Engineer: The target is a Ferritin/DPS protein domain-containing protein from a viral metagenome.

Target sequence: MNKNSKKYVNHKGKTRKNRGIPQKFEQQIVLKFIIMLNTVKLYHWKTHSYATHKATDKLYDDLNDHIDKFVETLLGKSGDRVNLTGVKSIPLKDYTSVEQLKREVNDFKGYLVSLNNNPALKSMSNSDLYNIRDEILGDINQFLYLLTFNK

Starting minibinder: QSHVRFEDLSPKQQDLLRLLGAFVFEAALIEARRRGRSEPSPAAVDAYVREALERFRRFFEPTPSIRRILLELVEAAEADYRRWAQ

Backbone model:
């Protein structure tokens, strides 16, 4: 007589199976966003160029707004908060030239474009995230375009 | 054609024009420094503003109203630069 057997409730499998987007991806992209924001703000203070000082101010504000939208959409789709309590430090990229900043910005752009092929995003439709990513690419491309005016 | 006022532009258009003003000012400042001054006066910089704006036209063609707004924003950028550089 086995009618009194308790059903296993796999709380781990049930919640995680419904998310679709891995927590590792969420951790990685949130860290990249925070590092990029800090890098832009640091150079905004470091530069002796008035035009670059203003351009990095606008880039920071635009990135901050669009990154917030991206992260809120991402975590809304996953149904949970990202856990970064194990992260003890992040790098500070204290650049001394606009060319160093431009290289970092271009690397970040390459990462954002690579999301098209990221396995973490293949489990569901992510046109919402891709649309916001494209806004961030727009912010970056406008910034890089403005920097060509003095050259 | 009716004139366009700065306050009638969208916030995004206003932000872009302020940045363009800052870049035109800085181009004029760089040219004034190259011509043999270590720190040029505002008048010396102002002598190069229209030349800098002409180089800028390679990137877009402003209407007469936008050109007037941009020249006012260059003046504002210079004043703000002088405060920032203190």
């Amino acid at each position: 007589m086995n009618k009194n057997s308790k059903k296993y409730v796999n709380h781990k499998g049930k919640t995680r199976k419904n998310r679709g987007i891995p927590q590792k991806f969420e951790q990685q992209i949130v860290l990249k966003f925070i590092i990029m924001l800090n890098t832009v703000k640091l150079y905004h203070w470091k530069t002796h160029s008035y035009a670059t000082h203003k351009a990095t101010d606008k880039l920071y504000d635009d990135l901050n707004d669009h990154i917030d939208k991206f992260v809120e959409t991402l975590l809304g789709k996953s149904g949970d908060r990202v856990n970064l309590t194990g992260v003890k430090s992040i790098p500070l990229k204290d650049y001394t030239s606009v060319e160093q900043l431009k290289r970092e910005v271009n690397d970040f752009k390459g990462y954002l474009v690579s999301l098209n092929n990221n396995p973490a995003l293949k489990s569901m439709s992510n046109s919402d995230l891709y649309n916001i990513r494209d806004e961030i690419l727009g912010d970056i491309n406008q910034f890089l375009y403005l920097l060509t005016f003095n050259k | 054609q009716s004139h366009v006022r700065f306050e009638d532009l969208s916030p995004k258009q206003q932000d872009l024009l302020r940045l363009l003003g800052a870049f035109v000012f800085e181009a004029a400042l760089i040219e004034a420094r190259r011509r043999g001054r270590s720190e040029p006066s505002p008048a010396a910089v102002d002598a190069y503003v229209r030349e800098a704006l002409e180089r800028f036209r390679r990137f877009f063609e402003p209407t007469p109203s936008i050109r007037r707004i941009l020249l006012e924003l260059v003046e504002a950028a210079e004043a703000d630069y002088r405060r920032w550089a203190q």

Analyst: Every structure and outcome here reflects a computer prediction of the interface rather than a lab measurement.

Engineer: What happens with E26->D, in the binder's first helix?

Analyst: It underperforms the start in silico. Glutamate hydrogen-bonds to the target's S49 and N150 and to the backbone of Y50 and A51. Aspartate keeps only the S49 bond and packing against A51. The charge is the same, but a side chain one carbon shorter probably cannot reach the whole network.

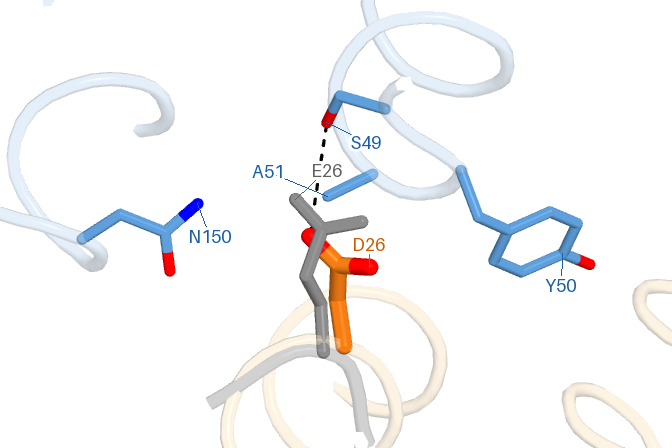
E26->D, with the old side chain gray, the new one orange, and target S49, Y50, A51 and N150 blue. In every panel, a dashed line is a polar contact in that particular model; the description keeps to bonds found in a majority of the models.

Engineer: And D80->V, in the third helix?

Analyst: This mutant also underperforms. Valine still rests against target Y50, but gives up aspartate's hydrogen bond to it and the salt bridge with target K54. Those polar links probably matter, though contacts along the binder's second helix shift too.

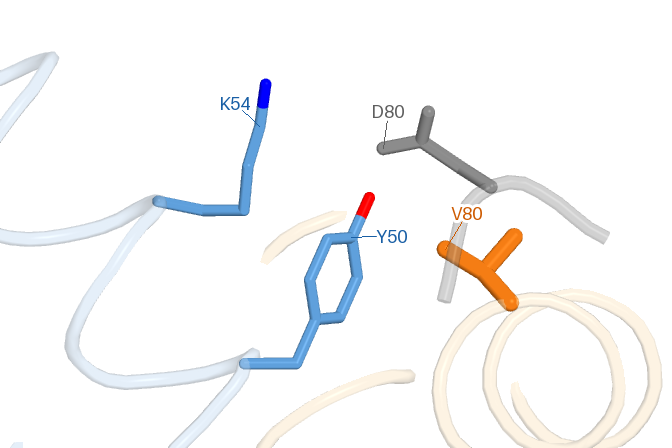
D80->V beside target Y50 and K54.

Engineer: How does A27->H fare, in the first helix?

Analyst: It comes out level with the start. Alanine has no steady contact, and histidine only grazes target N150, apparently too lightly to matter.

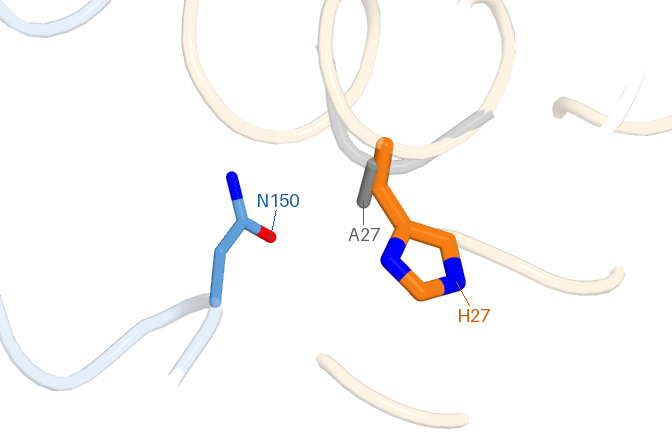
A27->H with target N150.

Engineer: What about F56->Y, in the second helix?

Analyst: The prediction is essentially unchanged. Either ring lies against target F149. Tyrosine adds a hydrogen bond to that residue's backbone, with no evident benefit.

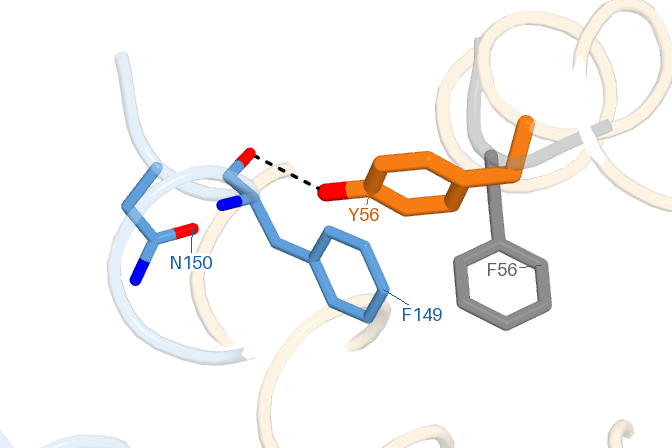
F56->Y near target F149 and N150.

Engineer: Back in the first helix, what does A27->S do?

Analyst: It makes little difference in silico. Like alanine, the small serine finds no steady partner on the target.

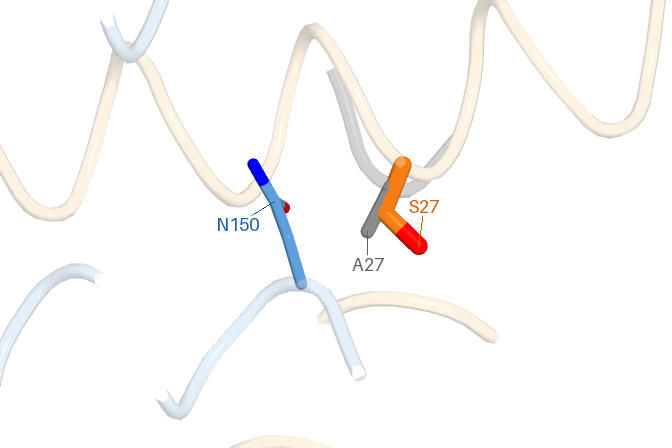
A27->S shown with target N150.

Engineer: And W84->Y, near the end of the third helix?

Analyst: That swap underperforms the start. Tryptophan spreads across target H48, S49, Y50 and H53, and hydrogen-bonds to H53. Tyrosine retains only the packing on H53, suggesting that a single ring is too small for this patch.

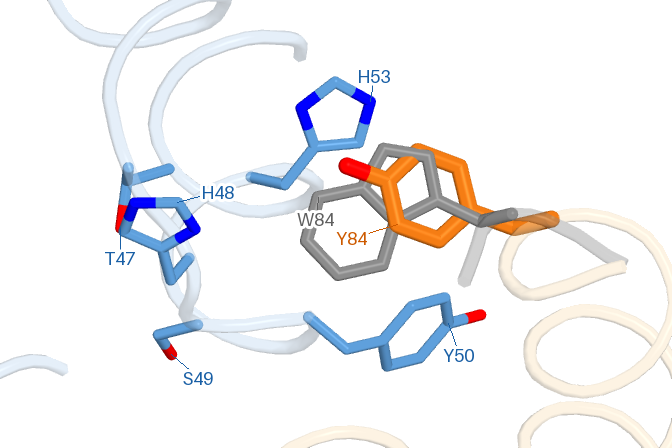
W84->Y with target T47, H48, S49, Y50 and H53.

Engineer: What comes of F23->Y, in the first helix?

Analyst: It roughly ties. Phenylalanine nestles among target A51, A55, L146, L147, F149 and N150. Tyrosine loses A55 and L147 but hydrogen-bonds to the L146 backbone, so the gain may offset the losses.

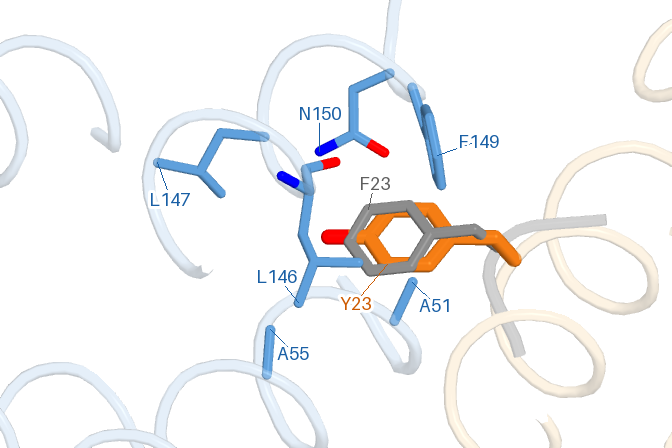
F23->Y among target A51, A55, L146, L147, F149 and N150.

Engineer: And its neighbor, with A22->W?

Analyst: The mutant underperforms badly in silico. Alanine sits against target Y50, and there may be no room for tryptophan. The mutant's predicted placement is too uncertain for its contacts to confirm that.

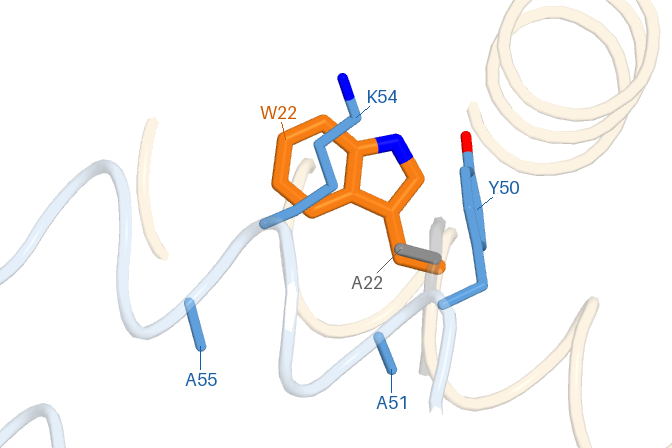
A22->W with target Y50, A51, K54 and A55.

Engineer: How about A77->L, in the third helix?

Analyst: It performs about the same, so the start remains the running best. Leucine settles against target Y50, which alanine only brushes, yet the added contact brings no clear gain.

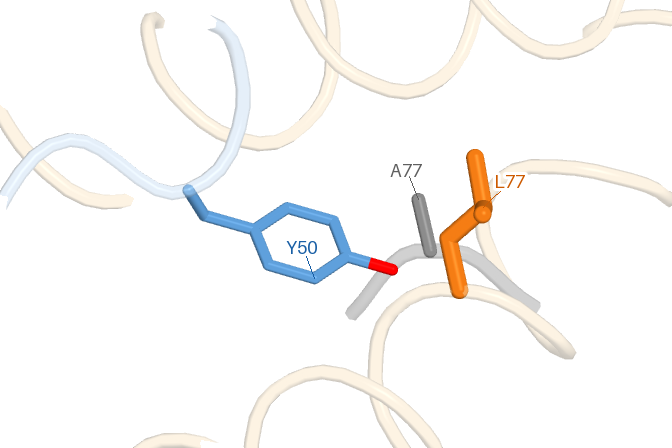
A77->L beside target Y50.

Engineer: What does L19->Y do, in the first helix?

Analyst: It underperforms by a wide margin. Leucine lies against target K54, A55 and K58. Tyrosine reaches target L146 but loses A55, and binder F23 loses A55 as well. The bulky ring may keep the helix from seating closely.

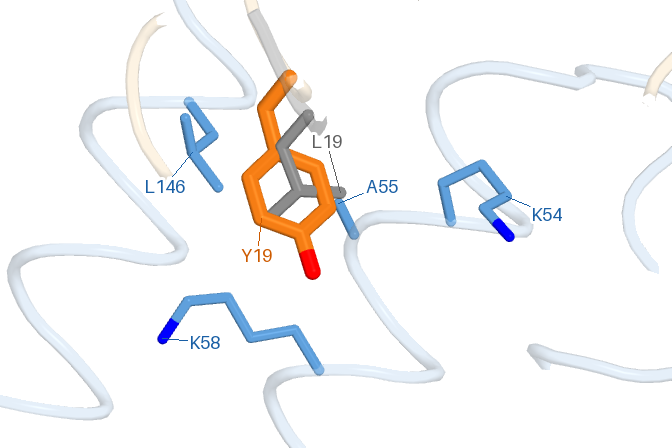
L19->Y with target K54, A55, K58 and L146.

Engineer: And L19->V at the same position?

Analyst: This one outperforms the start in silico and becomes the running best. Valine keeps leucine's partners and adds target L146. Binder L16 and L20 now meet L146 too, and L16 reaches target Q142. A compact side chain plausibly lets the helix settle closer, which also fits the tyrosine result.

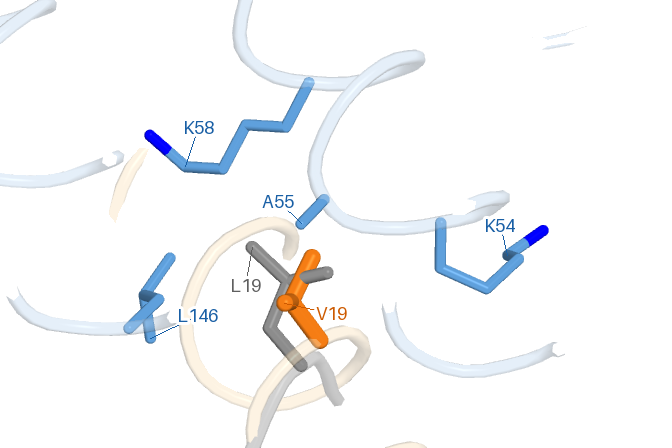
L19->V with target K54, A55, K58 and L146.

Engineer: With V19 carried forward, how does W84->R fare?

Analyst: It heavily underperforms the running best. Tryptophan's broad packing and its hydrogen bond to target H53 disappear. Arginine also puts a positive charge near target K54, where repulsion probably adds to the cost.

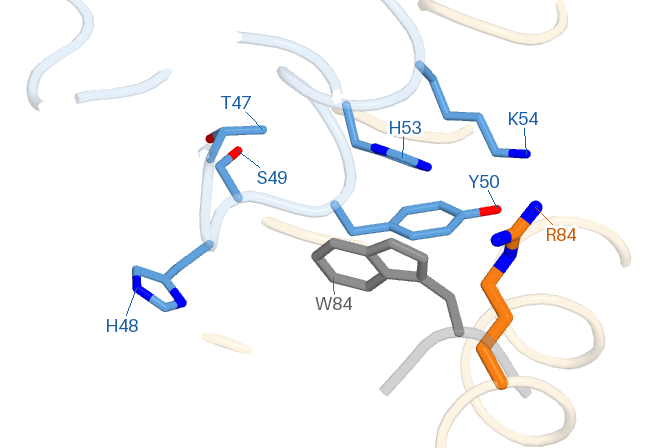
W84->R with target H48, S49, Y50, H53 and K54.

Engineer: What about W84->F?

Analyst: Phenylalanine underperforms too, though less severely. It contacts target Y50 and H53, but misses H48 and S49 and cannot make the hydrogen bond. Taken with tyrosine, this suggests that being aromatic is not enough without tryptophan's larger surface and ring NH.

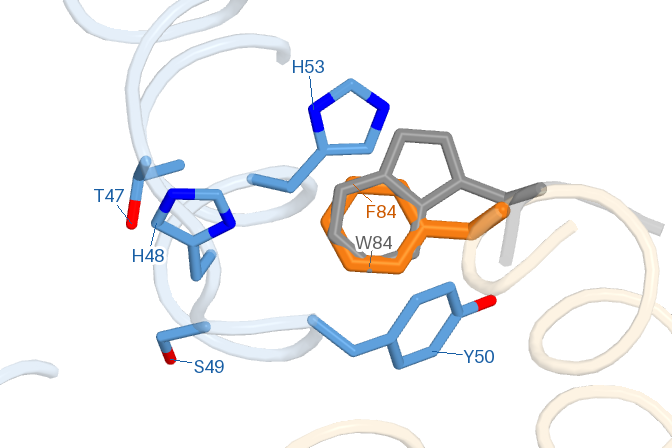
W84->F with target T47, H48, S49, Y50 and H53.

Engineer: Returning to the first helix, what happens with E26->R?

Analyst: In silico, it underperforms sharply. Arginine hydrogen-bonds to target N150 and the backbone of F149 and N150, but abandons S49 and the backbone of Y50 and A51. Those last two begin a target helix, where exposed backbone NH groups would suit an acceptor such as glutamate much better than a positive donor.

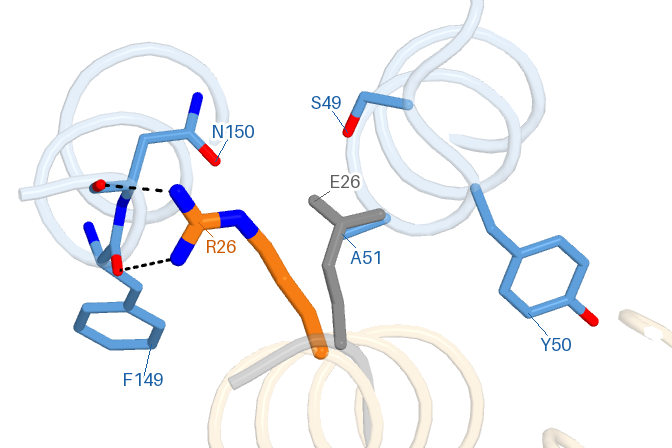
E26->R with target S49, Y50, A51, F149 and N150.

Engineer: And R55->E, in the second helix?

Analyst: The mutant is on a par with the running best. Neither residue holds a steady target contact in this design, which may be why reversing the charge matters so little.

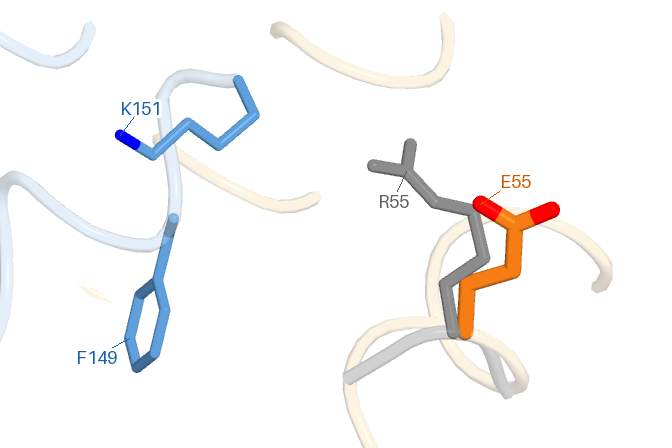
R55->E shown with target F149 and K151.

Engineer: How does E26->H compare?

Analyst: It greatly underperforms. Histidine still touches target S49 and A51 but makes none of glutamate's hydrogen bonds, and binder F23 loses target N150. Together with aspartate and arginine, it points to a need for both reach and negative charge.

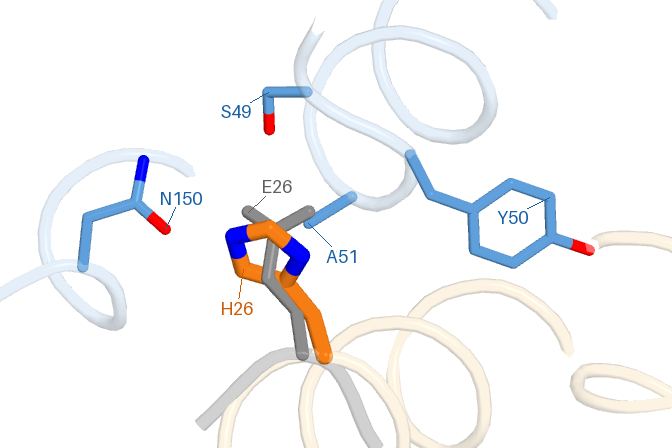
E26->H with target S49, Y50, A51 and N150.

Engineer: What about A27->R, one position along?

Analyst: It outperforms in silico, so R27 joins V19 in the running best. Alanine here only skims target N150, whereas arginine lies along target F149 and hydrogen-bonds to its backbone. Its length probably allows what histidine and serine do not, although those swaps are in the starting design. The binder's second helix also changes its contacts: E51 and A52 replace F56 and F59 against F149, and R55 takes over from F59 in bonding to target Y145.

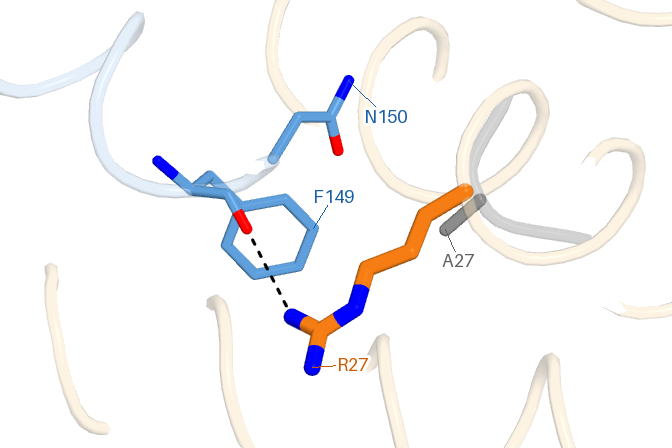
A27->R with target F149 and N150.

Engineer: On that design, what does A52->W do in the second helix?

Analyst: The swap underperforms by a long way. Alanine fits against target F149, while tryptophan merely grazes target K151. Binder V24, R27 and E51 lose their packing on F149 as L20 and F56 regain theirs, so the large ring seems to disrupt the arrangement around it.

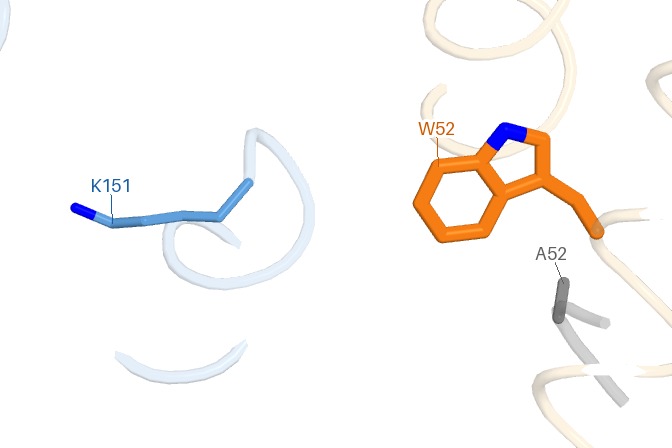
A52->W with target K151, the old binder laid onto the new pose.

Engineer: And F56->Y, now with V19 and R27 present?

Analyst: It is about even, and F56 stays. Phenylalanine now contacts target Y145 and L146, and tyrosine keeps only Y145. That loss appears tolerable, perhaps because the binder's first helix also covers L146.

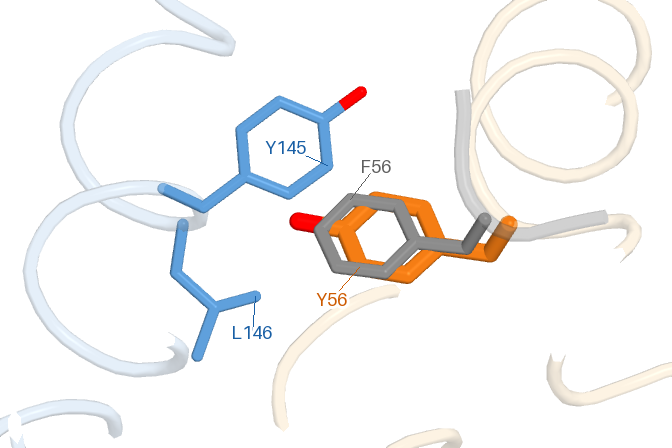
F56->Y beside target Y145 and L146.

Engineer: Which design is best overall?

Analyst: The one carrying L19->V and A27->R, which far outperforms the start in silico and has a confidently predicted interface.

Final sequence: QSHVRFEDLSPKQQDLLRVLGAFVFERALIEARRRGRSEPSPAAVDAYVREALERFRRFFEPTPSIRRILLELVEAAEADYRRWAQ

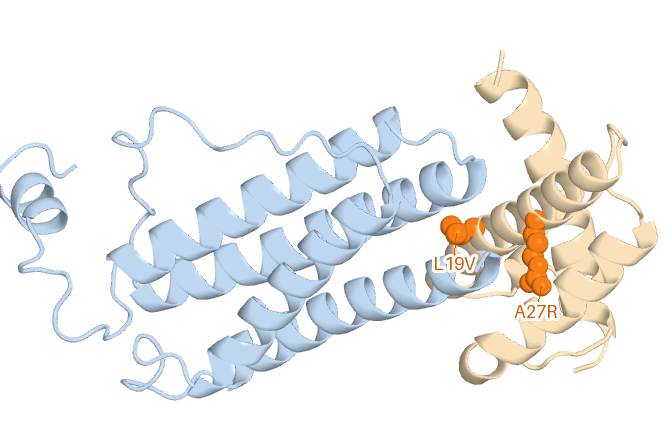
The final complex, with the target pale blue, the binder pale orange, and the changed side chains, V19 and R27, as orange spheres.

Engineer: What does this target want from a binder?

Analyst: The predictions favor glutamate at binder position 26, bonding to target S49 and the backbone of Y50 and A51. They also favor tryptophan at 84, covering target H48, S49, Y50 and H53, and aspartate at 80, linking target Y50 and K54.

Around target L146 and F149, they favor close nonpolar packing: a compact valine at binder position 19, an aromatic ring at 23, and a long arginine at 27 that also bonds to the target backbone. Phenylalanine and tyrosine do about equally well at 23 and 56.

They disfavor bulky rings at binder positions 19, 22 and 52, a positive charge near target K54, and swaps that strip the polar links from binder E26 or D80. An added contact alone does not guarantee a better prediction.